# Fitting a nanobody to a Chitinophagaceae DNA repair protein

The nanobody covered a surface of helices, loops and strands on a DNA repair protein from Chitinophagaceae, where a hydrophobic patch lay beside a stretch rich in acidic residues. Nothing was measured: all structures and outcomes here were computed.

Target sequence: MNIRLKPHQKIHIQSSSDIYQILQPIFRRYSKLDRDREHLWMMTLDGSQTVRKLELLGLGTQRTVLIDPMEVYHRALLRRAASIVVIHNHPSGSLKPSRADKTATEKLMEASRFLNIRLLDHLIISEDEYFSFLDQGVFETLAPDNDPGLETRKLIMFNSILAMD

Starting nanobody, numbered sequentially along the chain: DVQLVESGGGLVQPGGSLRLSCAASGFTLNDYRMGWFRQAPGKEREFIGTIGPGGSGTWYAVSEKGRFTISRDNSKNTLYLQMNSLRPEDTAVYYCARGGGFHEGYPFQYWGQGTLVTVSS

Predicted starting complex, target first:
Amino acid sequence: MNIRLKPHQKIHIQSSSDIYQILQPIFRRYSKLDRDREHLWMMTLDGSQTVRKLELLGLGTQRTVLIDPMEVYHRALLRRAASIVVIHNHPSGSLKPSRADKTATEKLMEASRFLNIRLLDHLIISEDEYFSFLDQGVFETLAPDNDPGLETRKLIMFNSILAMD
Amino acid sequence: DVQLVESGGGLVQPGGSLRLSCAASGFTLNDYRMGWFRQAPGKEREFIGTIGPGGSGTWYAVSEKGRFTISRDNSKNTLYLQMNSLRPEDTAVYYCARGGGFHEGYPFQYWGQGTLVTVSS
């Protein structure tokens, strides 16, 4: 289900807070019963950093919606996305990433590298607050060695230490 | 050009304290997500913590909670890592890093050359 965005919302995405400001009023318009269901949204962006789509990918009924990396990237490829953001809520209203959230995010990160589609952030939202995997350093705990030049810098440092003798 | 230069490493006894500095040039430190990392010989790089732009707060790896503190001084364009109650297993090369802009994704893109911390009696 596509969510219509105003043109200035597509231009002004510069932070995870900007994304939450778009999602919060949409989430608040749901009934109390609907807010107690898990929703999975995806925002897709093009190479010029413009938002292409905001979509509801999944909606739980009696069970939580699993974040399926295959479905996420299938939709991202269909949209020709350069980058994506994934967003969901928990039925409990908790902002704490579950083990399942972290595991799914690891797989999203692996697929991001293979497909060259950037995973910009993963948000968990509630009516009044959000949790950002980016802002909270969660990505770094899941994949600490993403710098392609780090091994070269490490070698230079070790060589410098040896030369000090 | 973007440069990050770590300093303040050295030899310290177990139980001691050390403050590392990361001098930033070519950009305004307060505008970016900054992080501290370390790597011991033969081990994978370990995340220590991050500080967000514009006072948005600090976050630490669970293993480092309570001993290490990240701060910055915007007037000096310098990031700090205060390390207390040091142990021999804290021996590593310590790196600071700068994140990209939001649209560049989660990887830290600019890295310093590192500073060696040795904790030994």

Initially, binder F102 in CDR3 lay against target I13 through S16, I19, L120 and L134. Binder R33 in CDR1 paired with target E140, and framework aromatics packed alongside. Each design was made from the incumbent, the best so far.

## G105R + Y106V

In CDR3, G105 grazed target R118 through L120 and L134, while Y106 packed against target M109 and F139 and hydrogen-bonded to N146. Replacing both was predicted to weaken binding greatly. No reliable pose emerged; arginine may have crowded the loop, or valine lacked the ring's reach.

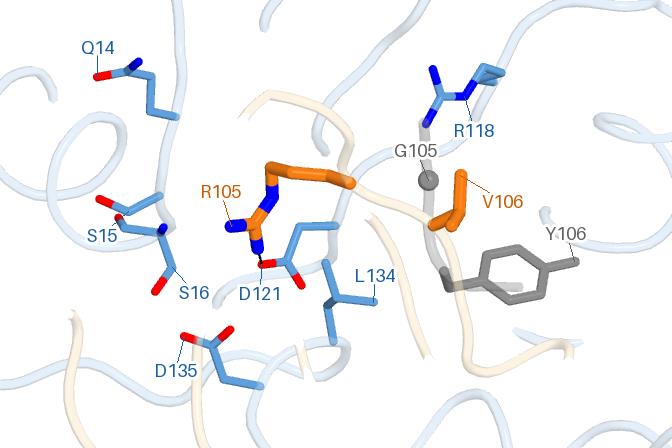
G105R + Y106V, with old side chains gray, new ones orange, and target residues including R118 and L134 blue. Only one of the repeated predictions is pictured each time, with dashes for its possible hydrogen bonds; some don't hold up in repeat predictions, and the text doesn't count them.

## R33A + G105A + Y106D + P107N

Besides G105 and Y106, this design replaced R33, which touched target L134 and E140, and P107, which brushed target N146. It was expected to be a far weaker binder and could not be placed confidently. Losing a positive charge and adding a negative one probably suited this acidic surface poorly.

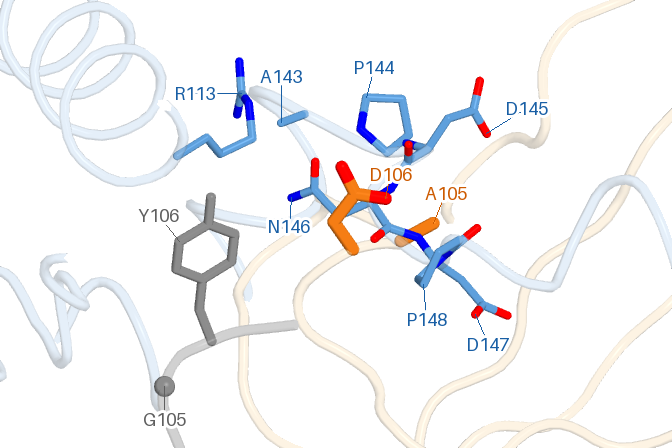
Y106D + G105A laid onto the incumbent's pose, with target R113 and A143 through P148.

## H103F + E104D

In CDR3, H103 hydrogen-bonded to the target's I13 backbone and rested on Q49; E104 skimmed target R118 and L120. The pair was predicted to be neutral and was not kept. F103 packed against target I13, L45, Q49 and L120, its backbone bonding to R118, while D104 made little contact. Added hydrophobic packing may have offset the lost histidine bond.

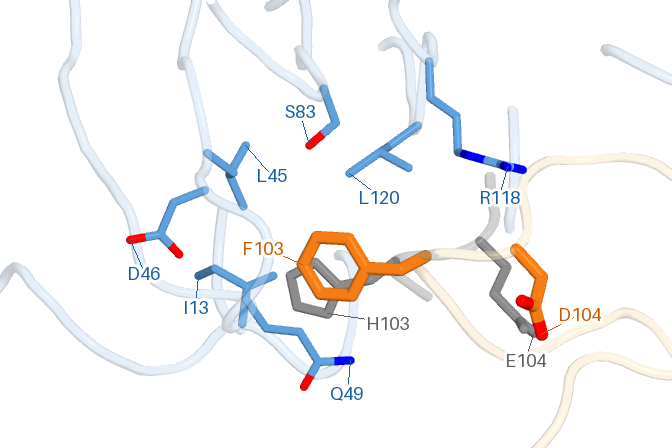
H103F + E104D with target I13, L45, Q49, R118 and L120.

## R33L + F102P + G105R + F108W

Along with R33 and G105, these replacements removed F102 from the hydrophobic patch and CDR3's F108 from target E140. They were predicted to be severely deleterious. The pose was uncertain, and losing the F102 ring was only one plausible cause.

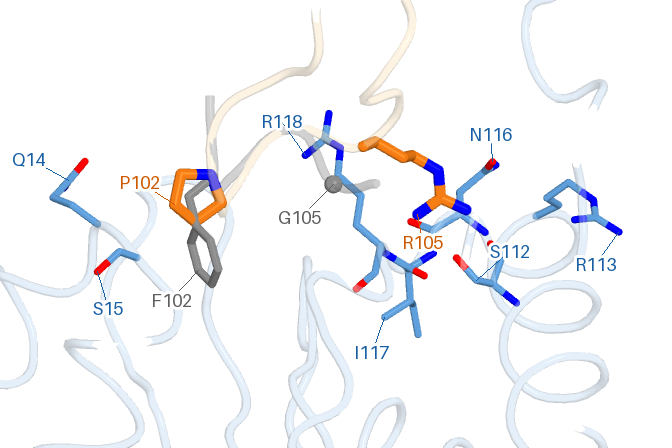
F102P + G105R laid onto the incumbent's pose, with target Q14, S15, R113 and R118.

## W59S + H103N

W59 in CDR2 lay on target D135 and Q136, hydrogen-bonding to the latter, while H103 held target I13 and Q49. The replacements were predicted to weaken binding. No dependable contacts emerged, though both smaller side chains presumably buried less surface.

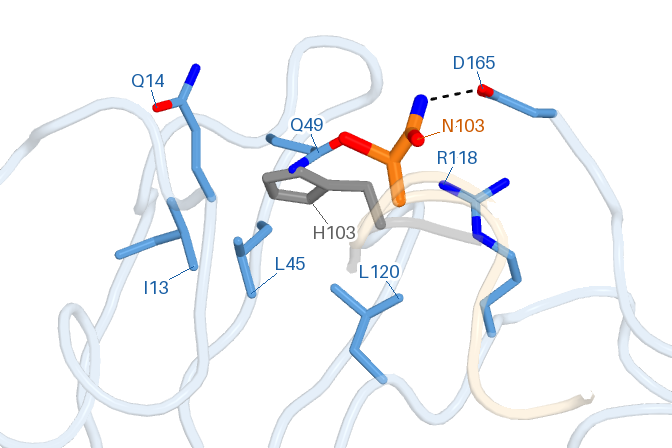
H103N with target I13, L45, Q49 and L120.

## P53I

P53 in CDR2 had no persistent target contact. Isoleucine was predicted to be harmless, without being an improvement, and was not kept. It found no partner either. Elsewhere, binder T50 bonded to the target's D135 backbone, and binder F47 traded target E140 for G137.

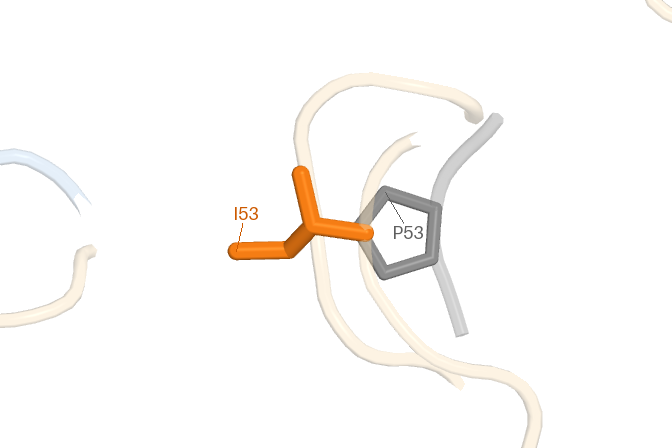
P53I, with no target residue close enough to draw.

## R33Y + W59R + F102T + Y106M

The old residues spanned the interface, touching target E140, Q136, L120 and M109, respectively. A much weaker binder was expected, and no trustworthy pose was found. Removing a salt bridge and three packed rings together probably cost too much.

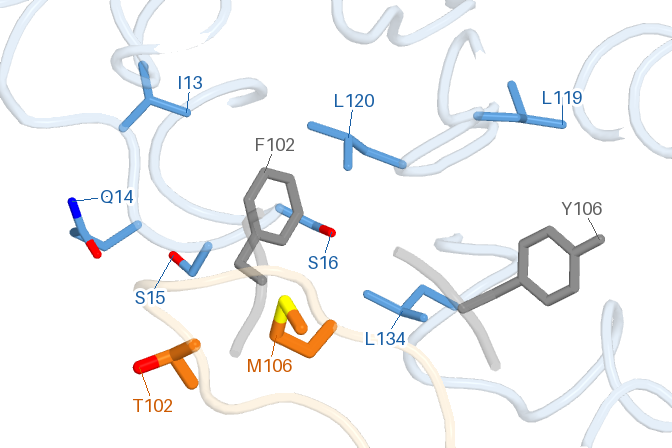
F102T + Y106M laid onto the incumbent's pose, with target I13 through S16, L120 and L134.

## P107G

P107 in CDR3 only brushed target N146. Glycine was predicted to strengthen binding, and this design became the incumbent. The G107 backbone hydrogen-bonded to target E140, and the binder's E104 backbone to target R118. Proline lacks an amide hydrogen and restricts the chain, so glycine probably supplied both a donor and the freedom to orient it.

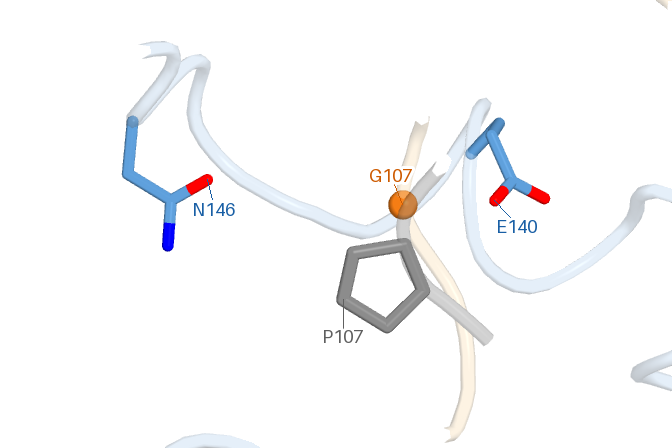
P107G with target E140 and N146.

## P53I + S56G

In this incumbent's CDR2, P53 rested on target D135 and the S56 backbone bonded to target Q136. The pair was predicted to be beneficial and was carried forward.

The pose shifted. I53 packed against target D135 and formed a backbone-to-backbone hydrogen bond with it, while G56 scarcely met Q136. Binder T50 bonded to the target backbone at Q136 and G137, and R33 re-formed its salt bridge with target E140, although E104 lost its bond to target R118. Removing proline may have freed the backbone, but P53I alone had been neutral, so any benefit seemingly depended on G56 or G107.

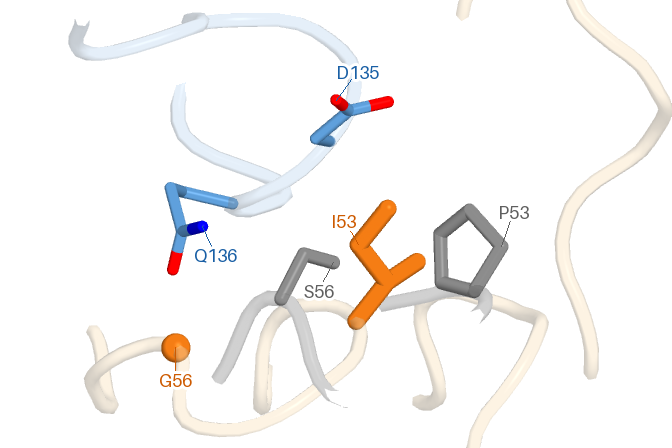
P53I + S56G with target D135 and Q136.

## E104D

Binder E104 now only skimmed target R118. Shortening it was predicted to be harmful. D104 grazed target R118 and L120, and the pose moved: binder W111 reached target D147, but F47 left target E140, and T50 and I53 lost their bonds to target G137 and D135. Those distant losses may have mattered; the local contacts explained little.

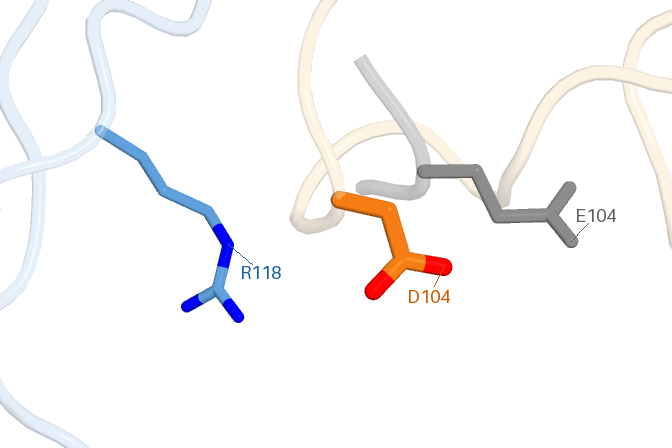
E104D with target R118.

## E104D + G107P

The same shortening was combined with restoring proline at G107, whose backbone bonded to target E140. Binding was predicted to weaken sharply. D104 still only grazed target R118, and in a shifted pose target E140 lost both that backbone bond and its salt bridge with binder R33. The larger setback than with E104D alone pointed to proline.

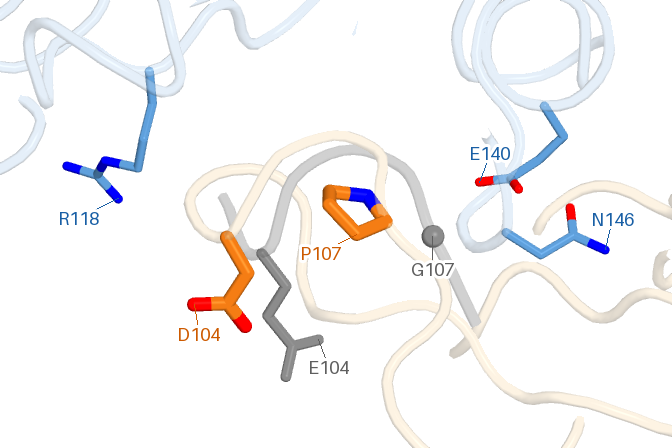
G107P + E104D with target R118, E140 and N146.

## T50V + F102I + Y106N + G107A

Binder T50 bonded to target Q136 and G137, and G107 to target E140; F102 and Y106 covered hydrophobic target residues. This design was predicted to be strongly deleterious, with no convincing placement. The missing hydroxyl, the lost rings or a stiffer loop could each have contributed.

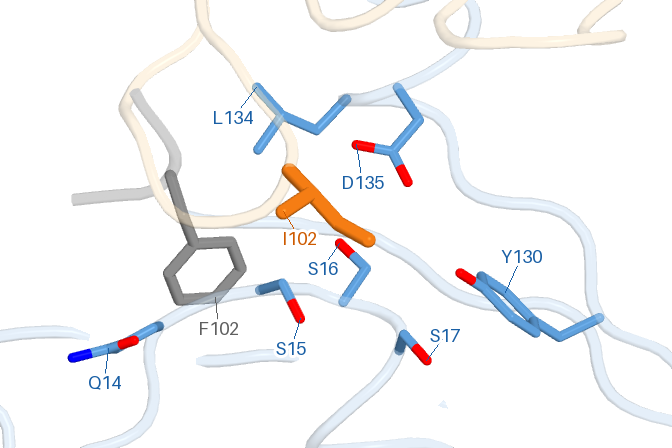
F102I laid onto the incumbent's pose, with target Q14 through S17 and L134.

## G57T + E104D + Y106L + F108K

The G57 backbone in CDR2 bonded to target Q136. Binder E104 skimmed target R118, Y106 covered target M109 and F139, and F108 lay on target E140. The result was expected to be a far weaker binder. Its pose remained unresolved, leaving lost aromatic packing or a strained CDR2 as conjectures.

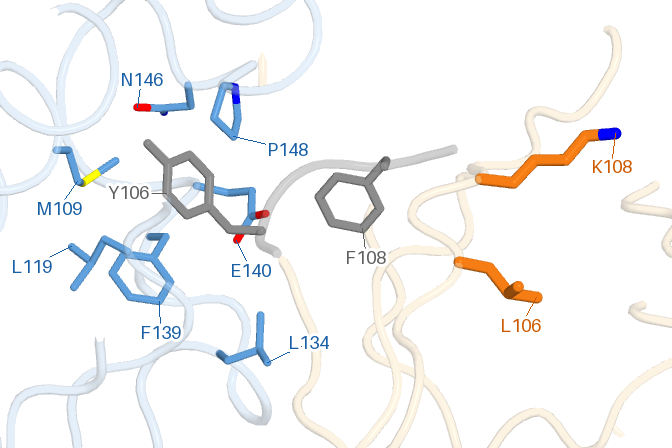
Y106L + F108K laid onto the incumbent's pose, with target M109, F139 and E140.

## N30G + H103F + E104D + Q109D

N30 in CDR1 and Q109 in CDR3 had no lasting target contacts. H103 engaged target I13, Q49 and R118, which E104 also brushed. Together the replacements were predicted to be helpful, giving a new incumbent.

D104 and D109 both packed against target L150 and formed salt bridges with K154. F103 added packing on target L45 and L120, Y106 gained contacts with target E140 and D147, and G30 remained unengaged. Since H103F + E104D had been neutral earlier and E104D alone harmful, D109 may have helped draw the loop toward the lysine, although no design isolated it.

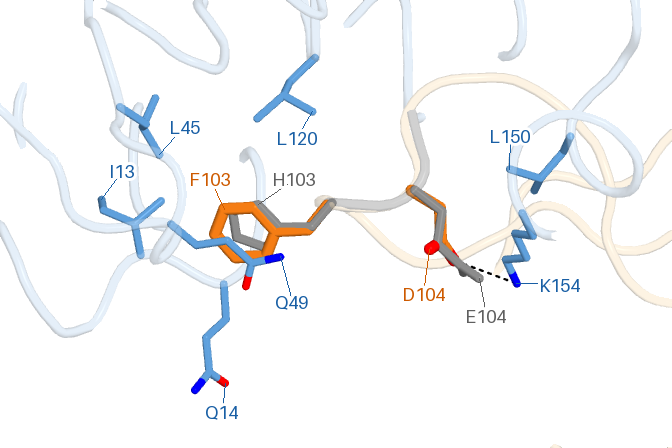
H103F + E104D with target I13, L45, L120, L150 and K154.

## I53A + F103L

Binder I53 held target D135, while F103 sat among target I13, L45, Q49 and L120. Trimming both was predicted to be very harmful. The pose shifted, A53 lost steady contact, and L103 kept only target Q49. Binder G57, W59 and D104 also lost contacts, which new packing by F37, F47 and F102 apparently could not repay. Bulk probably mattered at one or both positions.

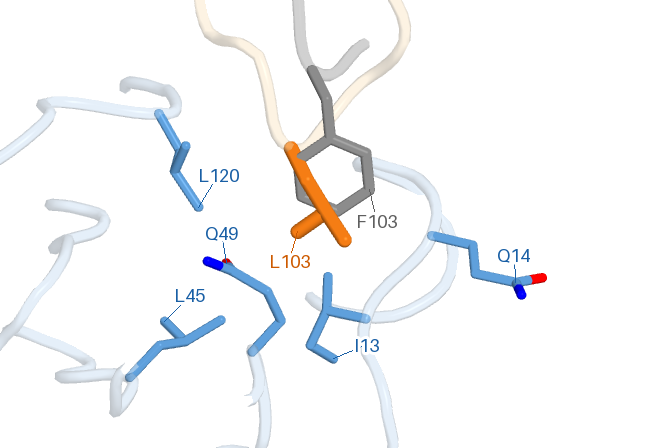
F103L with target I13, L45, Q49 and L120.

## P53I + S56G + P107G + N30G + H103F + E104D + Q109D

The best design overall carried these replacements and was expected to be a far stronger binder than the starting nanobody.

Final sequence: DVQLVESGGGLVQPGGSLRLSCAASGFTLGDYRMGWFRQAPGKEREFIGTIGIGGGGTWYAVSEKGRFTISRDNSKNTLYLQMNSLRPEDTAVYYCARGGGFFDGYGFDYWGQGTLVTVSS

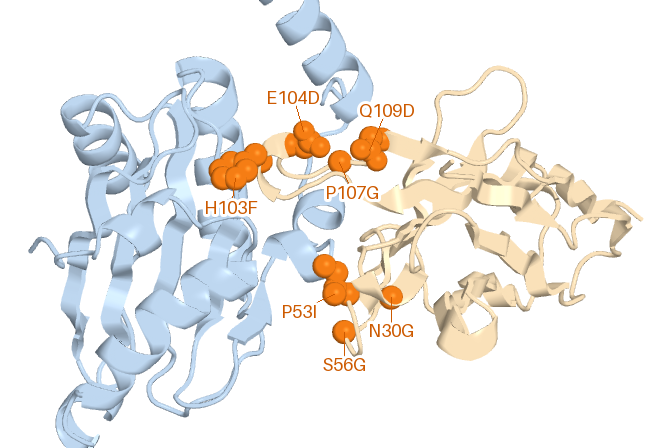
The final complex, target pale blue and binder pale orange, with side chains that differ from the start as orange spheres.

The predictions favored an aromatic CDR3: F102 and F103 over the target's hydrophobic patch around I13 and L120, and Y106 on target M109 and F139. Target E140 was best met by arginine at binder position 33, rings at 47 and 108, and a glycine backbone at 107. In CDR2, T50, I53, G57 and W59, accompanied by G56, followed target D135 through V138. Aspartates at binder positions 104 and 109 suited target K154, though only as part of a combination.

The predictions argued against proline at binder position 107, E104D alone, and shrinking positions 53 and 103 together. Every design that replaced binder R33, W59, F102, G105, Y106 or F108 also fared worse, but always with other replacements, so their individual costs remained unknown.